The target was the bacterial Coenzyme Q-binding protein COQ10 START domain-containing protein.

Target sequence: MGHTRNHIVINAPYNIVFDISNQIERWTELFGKEYAKAEVLERKGNEITFRLTDEDGKSWVSKRWLHKDQKFAVASRHEPMFPFIYMKIAWFYVEEAEGIKMIWIQDFEMDPKFTKFTAEQIEGFINKHSQDNMKIFKEVIEEEAKQLAGKK

Starting minibinder sequence: SHKFSGDLSPERFAEVEKRFEAALKKPHSEEVYADLEELLDEMEEIAEVEGIPEEVIETLADKFLEFLVRNQ

Predicted complex (target, then binder):
């Protein structure tokens, strides 16, 4: 079993942090090496079904549930799931004096047929990847929040 | 120590790397994961014999890990 927990503090109002980080359509602009296209397929209440397509045309359908009033969001990877038995994602937003602490938790288990990497090696990569993406969110969200404040 | 035949050369490494990069572009399946594992295993064995820097193998392993965790 694998478990990761990463965090960053974003100096911006909670509504801005939550809304921008969950704008799936913007993920191609922010993380363009990973995603060439992001499509919202369905919005049903707090549930978003979406497709991400990379530069080689590979795509996945995923689901995300937004709990803005409770300051968290959860997500799960849809098929294909291999080499994971499951991959569960939770994002928490904690108000602090310096801003919003964004916390990313991933819980996973590898299919026994897949032995190339240990759970520890996969955790190490997820930690590095998460920290890189959180820095991008911090930079973009803080800049956008300053611009919005300056327009008022 | 050698799962693969005696063609453990820099030329063979380059050939296997090209096949590895092509496989990274394919849709996910059990077959593609098995191919990626076999290709990376072969490159690791050649690198050990030829003294190819560990950084080169680490870069290739990171590409496989990215392929694995993308679209989480």

All structures and outcomes described here were computed predictions, and none was measured in an assay.

The first mutant changed binder leucine 68 to aspartate, and binding was expected to decrease relative to the starting design, which remained the template. In helix 3, Leu68 had packed against target Pro83, Phe84, Phe114 and Ile122. The mutant could not be placed confidently, but burying a carboxylate among these nonpolar side chains was probably costly.

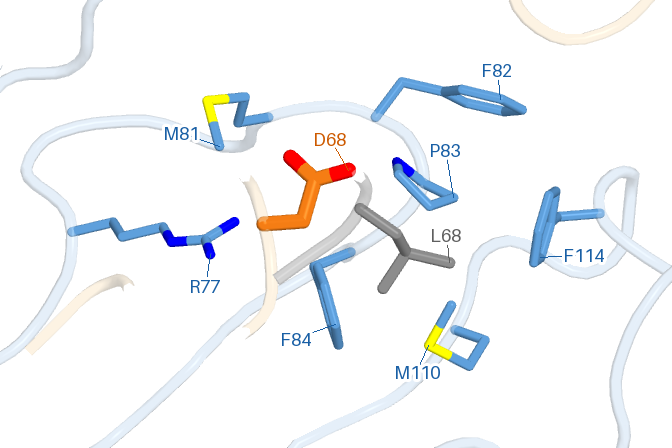
Binder leucine 68 (gray) to aspartate (orange), with target residues including Pro83, Phe84 and Phe114 in blue. In every panel, a dashed line is a polar contact in that particular model; the text counts only contacts that most of the models share.

The next mutant combined histidine 28 to phenylalanine, glutamate 30 to tyrosine and glutamate 66 to aspartate, which on this prediction would make binding much weaker. In the template, loop residue His28 lay against target Lys58 and Trp60, Glu30 touched target Phe82 and paired with Lys113, and Glu66 met target Phe125. Removing the salt bridge may have contributed, although no reliable pose emerged and the three effects could not be separated.

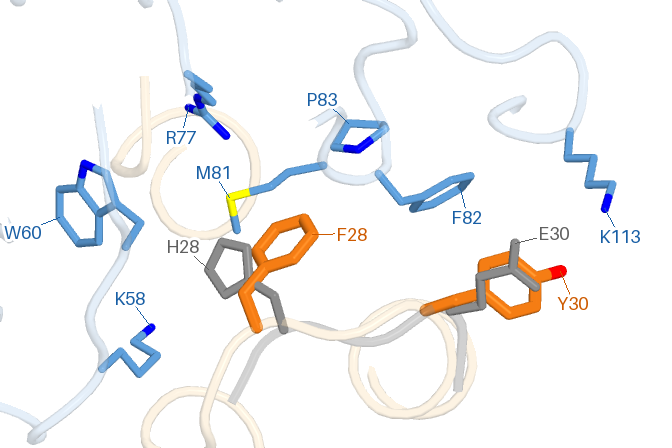
Histidine 28 to phenylalanine and glutamate 30 to tyrosine, with target Lys58, Trp60, Phe82 and Lys113.

With leucine 65 to phenylalanine, predicted affinity fell sharply. Leu65, in helix 3, had fitted against target Phe117, Ile122 and Phe125. The new arrangement was uncertain, but since both side chains are hydrophobic, the bulk and rigidity of the ring were the likely difficulty.

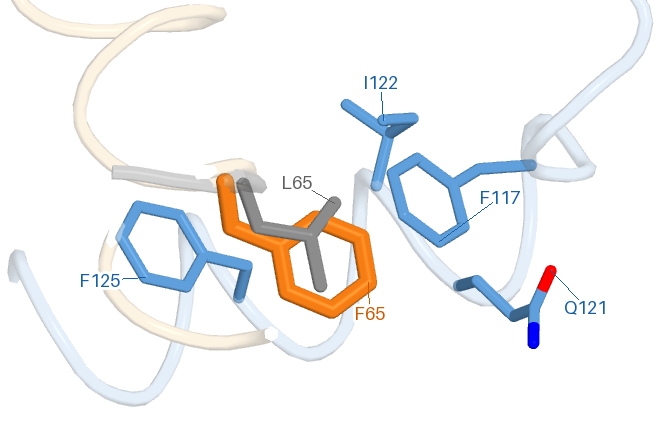
Leucine 65 to phenylalanine, with target Phe117, Gln121, Ile122 and Phe125.

After mutation of leucine 24 to threonine in helix 1, binding was expected to decrease. Leu24 had made a backbone hydrogen bond to target Lys58, which threonine could in principle retain. With no dependable model of the mutant complex, the contacts did not explain the result.

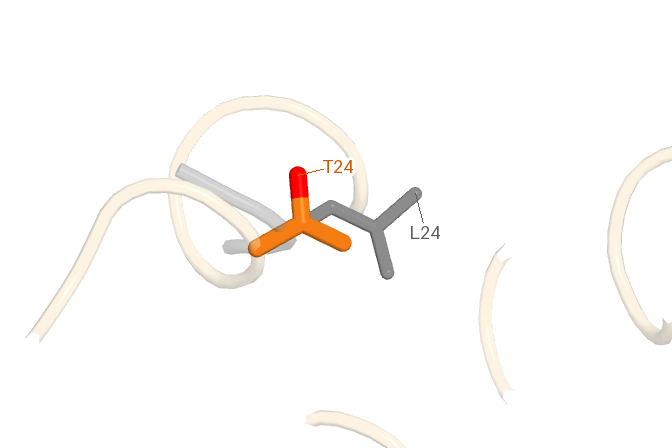
Leucine 24 to threonine, with no target residue near enough to be drawn.

Changing asparagine 71 to isoleucine would, on this prediction, make binding about the same, so the template was kept. In the binder's C-terminal loop, Asn71 had rested on target Trp60. Ile71 instead packed against target Ile89 and Ile126 and made a backbone hydrogen bond to Tyr35, while binder Arg70 took over the Trp60 contact. The loop appeared to exchange one arrangement for another of similar worth.

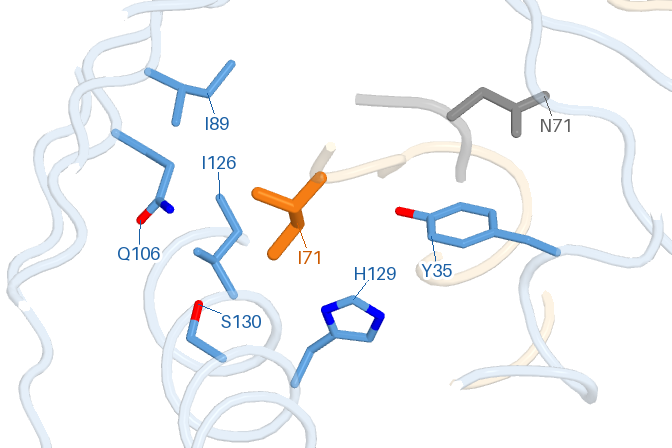
Asparagine 71 to isoleucine, with the old binder laid onto the new pose beside target Tyr35, Ile89 and Ile126.

With glutamate 30 to isoleucine, glutamate 37 to glutamine and arginine 70 to glutamate, computed affinity fell. Binder Glu30 and Arg70 had formed salt bridges with target Lys113 and Asp54, respectively, and Glu37 had lain against target Lys116. The mutant's pose was unresolved, but removing one charge pair and making another repulsive offered a plausible explanation.

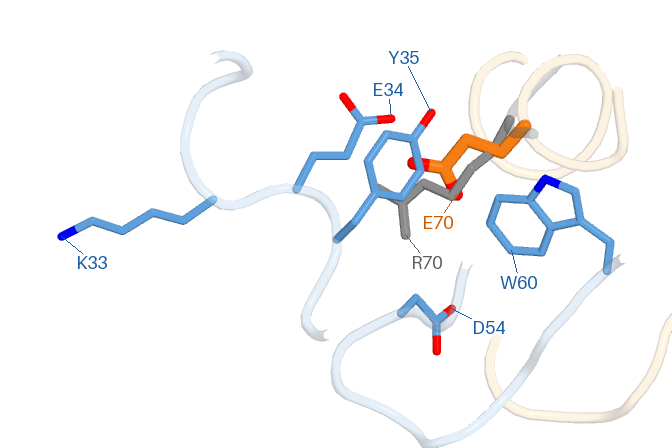
Arginine 70 to glutamate, with target residues including Asp54 and Trp60.

Once glutamate 44 was changed to methionine, binding was expected to drop below that of the template. Glu44, in helix 2, had formed a salt bridge with target Lys116. Although the mutant's contacts were uncertain, neutral methionine cannot make that pairing, which suggested that the charge was useful.

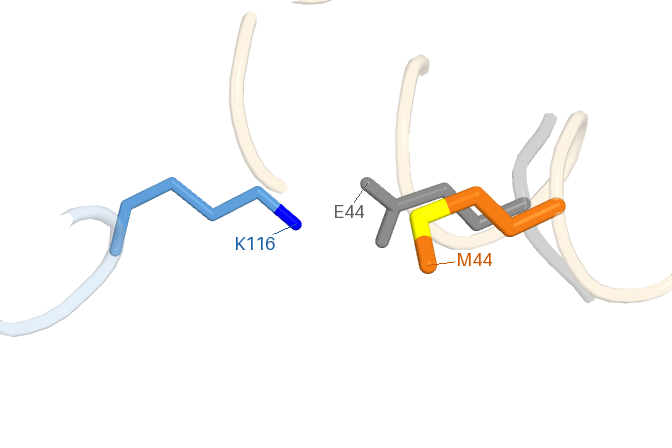
Glutamate 44 to methionine, with target Lys116.

Together, lysine 25 to asparagine, aspartate 41 to valine and glutamate 66 to histidine were predicted to make binding far weaker. The original residues had contacted target Asp56, Lys116 and Phe125, respectively. Valine could not preserve the salt bridge from Asp41 to that lysine, but without a trustworthy pose or single mutants, the loss could not be assigned to one position.

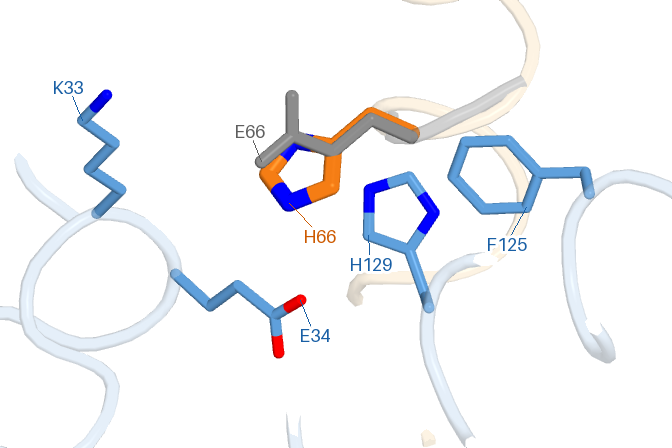
Glutamate 66 to histidine, with target residues including Phe125 and His129.

With lysine 25 to leucine, aspartate 41 to proline and leucine 68 to methionine, modelled affinity fell steeply. These mutations altered the partners of target Asp56, Lys116 and the hydrophobic patch around Phe114, and gave no convincing complex. Proline, which lacks a backbone amide hydrogen, may have disturbed helix 2 as well as removing a salt bridge, though its effect was not isolated.

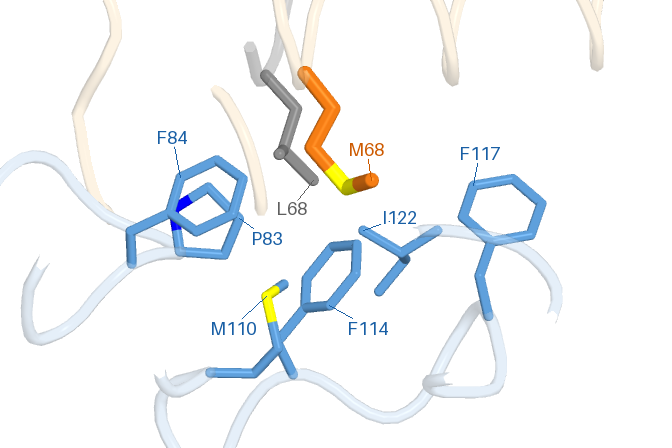
Leucine 68 to methionine, with target Pro83, Phe84, Phe114 and Ile122.

For glutamate 37 to aspartate in helix 2, binding was expected to decrease. Glu37 had packed against target Lys116, and aspartate kept its charge on a shorter side chain. The pose was uncertain, but a carboxylate held nearer the backbone may have suited this site poorly.

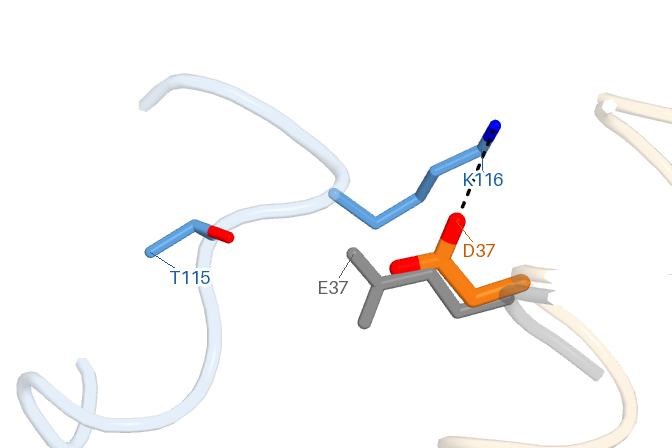
Glutamate 37 to aspartate, with target Thr115 and Lys116.

Histidine 28 to valine, leucine 65 to methionine and asparagine 71 to histidine would, as modelled, make little difference to binding, and were not retained. Binder residue 28 moved from target Lys58 and Trp60 to Met81, while His71 touched Lys58 and Trp60 and hydrogen-bonded to target Asp54. Met65 kept leucine's partners and added target Gln121, suggesting that a flexible chain could fit where a ring had not, although opposing effects might have cancelled.

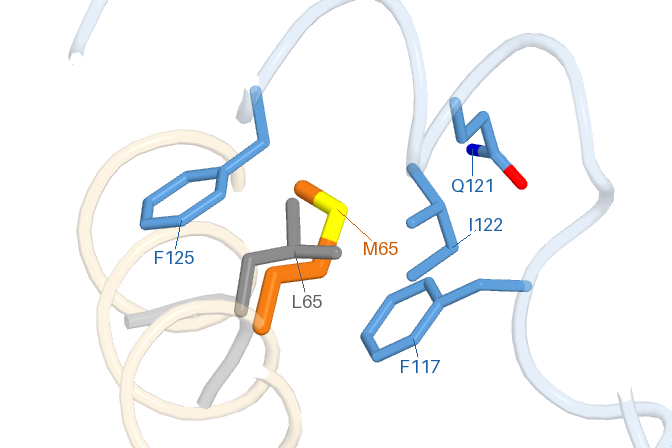
Leucine 65 to methionine, with target Phe117, Gln121, Ile122 and Phe125.

With glutamate 30 to aspartate, predicted affinity fell. From helix 2, Glu30 had both packed against target Phe82 and paired with Lys113. No reliable geometry was obtained for aspartate, but because the charge was conserved, glutamate's longer reach probably mattered.

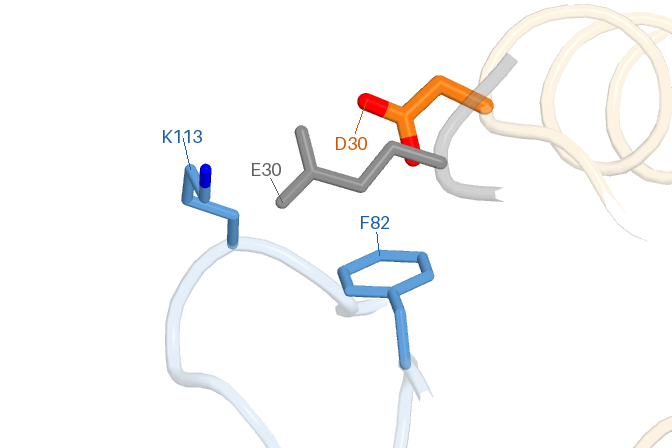
Glutamate 30 to aspartate, with target Phe82 and Lys113.

Once tyrosine 33 was changed to valine, binding was expected to increase, and this mutant became the template. Val33, in helix 2, kept tyrosine's contacts with target Phe82 and Phe114 but no longer reached Pro83. Binder His28 gained packing against target Met81 and a hydrogen bond to the Phe82 backbone, while binder Leu68 exchanged target Phe84 and Ile122 for Phe117. The smaller side chain may have let the binder settle more comfortably against these target loops.

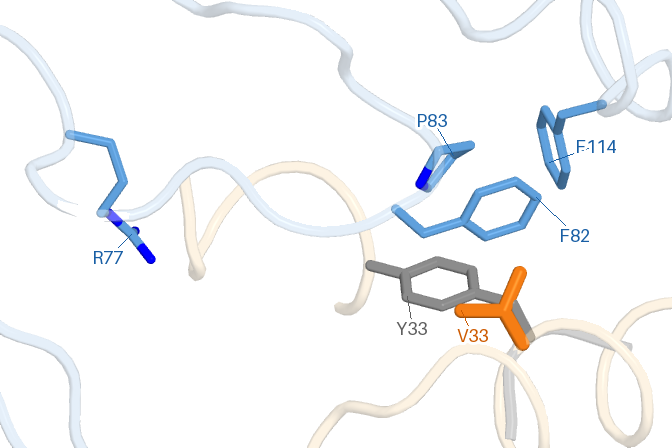
Tyrosine 33 to valine, with target Arg77, Phe82, Pro83 and Phe114.

On that template, glutamate 44 to serine, alanine 61 to isoleucine and valine 69 to tryptophan were predicted to make binding weaker, and were set aside. Ser44 lost the salt bridge to target Lys116, while Ile61 still touched target Phe117. In the binder's terminal loop, Trp69 kept target Phe125 and Ile126, traded Phe84 for Met87, and hydrogen-bonded to His129. The lost charge pair may have outweighed these additions, consistent with the earlier methionine at position 44.

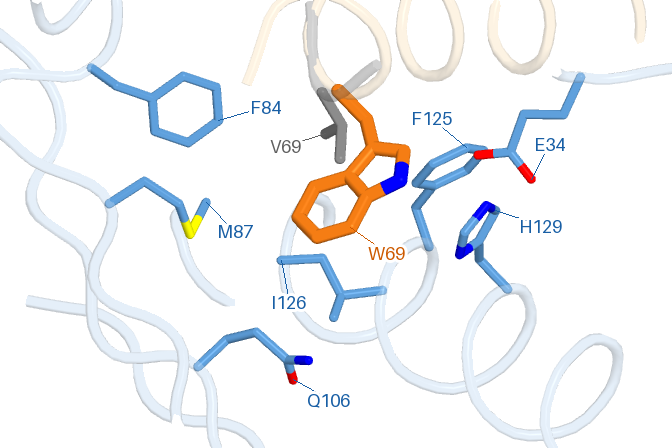
Valine 69 to tryptophan, with target Phe84, Met87, Phe125, Ile126 and His129.

With alanine 34 to glutamine, aspartate 41 to threonine and asparagine 71 to isoleucine, computed affinity rose, and all three joined Val33 in the template. Gln34, like alanine, made no persistent target contact, and Thr41 replaced the salt bridge to target Lys116 with a hydrogen bond. Ile71 left target Trp60, Arg77 and Met81 for Ile126 and His129, while binder Arg70 gained a backbone hydrogen bond to Arg77 and binder Gln72 reached target Trp27. Isoleucine alone had been neutral on the earlier template, and no single mutation could be credited.

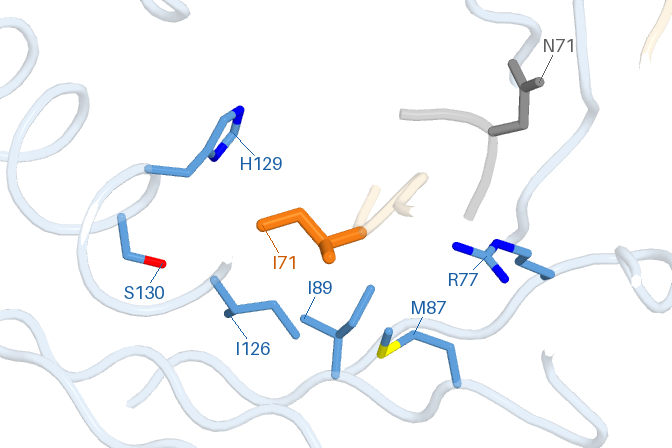
Asparagine 71 to isoleucine, with the old binder laid onto the new pose beside target Arg77, Ile126 and His129.

After mutation of glutamate 37 to serine, binding was expected to increase, and serine was carried forward. Glu37 had touched target Phe114 and Lys116 and hydrogen-bonded to the Lys116 backbone, whereas Ser37 only packed against that lysine. However, binder Gln34, one helical turn away, now met target Phe82 and hydrogen-bonded to the Lys113 backbone. A small neutral residue may have made room for these contacts; shortening alone seemed insufficient, given the result for aspartate on the starting template.

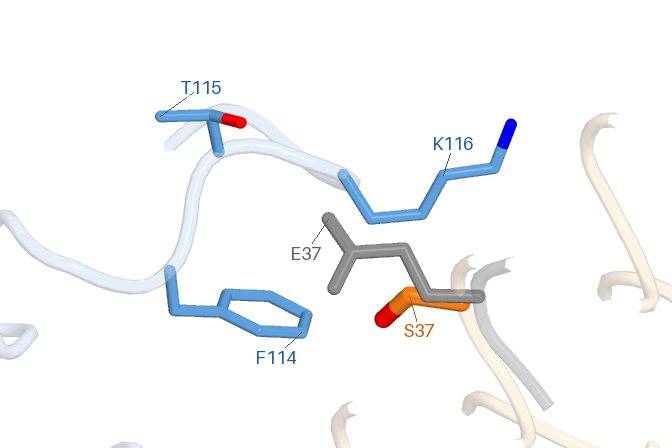
Glutamate 37 to serine, with target Phe114, Thr115 and Lys116.

With valine 33 to leucine, predicted affinity fell, and valine was kept. Leu33 retained target Phe82 and Phe114 and, like tyrosine, reached Pro83. Despite some new packing elsewhere, binder His28, Gln34 and Leu68 lost their respective contacts with target Met81, Phe82 and Phe117. Both larger residues tried here thus seemed to hinder the fit of other binder side chains.

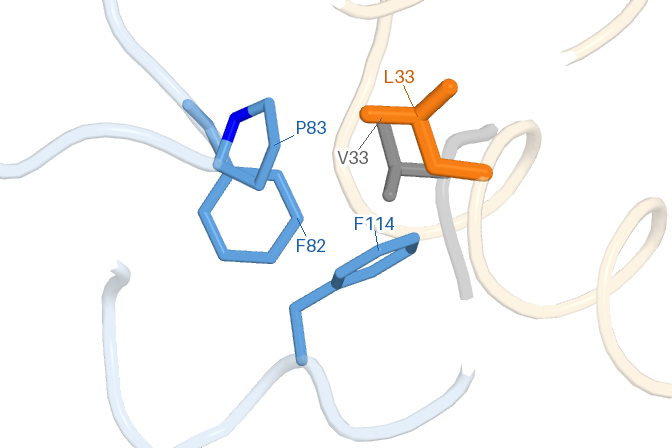
Valine 33 to leucine, with target Phe82, Pro83 and Phe114.

The best design overall carried tyrosine 33 to valine, alanine 34 to glutamine, glutamate 37 to serine, aspartate 41 to threonine and asparagine 71 to isoleucine. Its interface was modelled with confidence, and its predicted binding was far better than that of the start.

Final sequence: SHKFSGDLSPERFAEVEKRFEAALKKPHSEEVVQDLSELLTEMEEIAEVEGIPEEVIETLADKFLEFLVRIQ

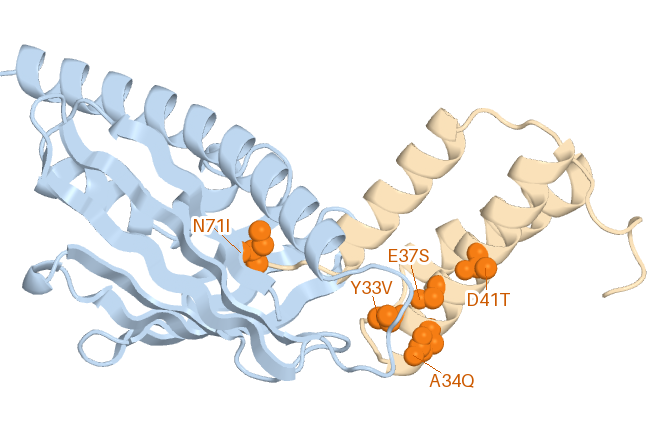
The final complex, with the target in pale blue, the binder in pale orange and side chains differing from the start as orange spheres.

Taken together, the predictions favored a hydrophobic binder face in which Phe64, Leu65, Leu68 and Val69 covered target Pro83, Phe84, Phe114, Phe117, Ile122, Phe125 and Ile126. Along helix 2, they favored compact valine at 33 and small, neutral serine at 37, with binder His28 and Gln34 hydrogen-bonding to the target backbone. Glutamates were preferred at binder positions 30 and 44, opposite target Lys113 and Lys116, whereas a neutral hydrogen-bonding residue was acceptable at 41. In the terminal loop, binder Arg70 paired with target Asp54, and the more permissive position 71 accommodated isoleucine against target Ile89, Gln106 and Ile126.

Within the binder, the predictions disfavored aspartate at 30, 37 or 68, phenylalanine at 65, threonine at 24, larger side chains at 33 and loss of the charge at 44. Proline at 41 and charge reversal at 70 were also suspect, although each was examined only alongside other mutations.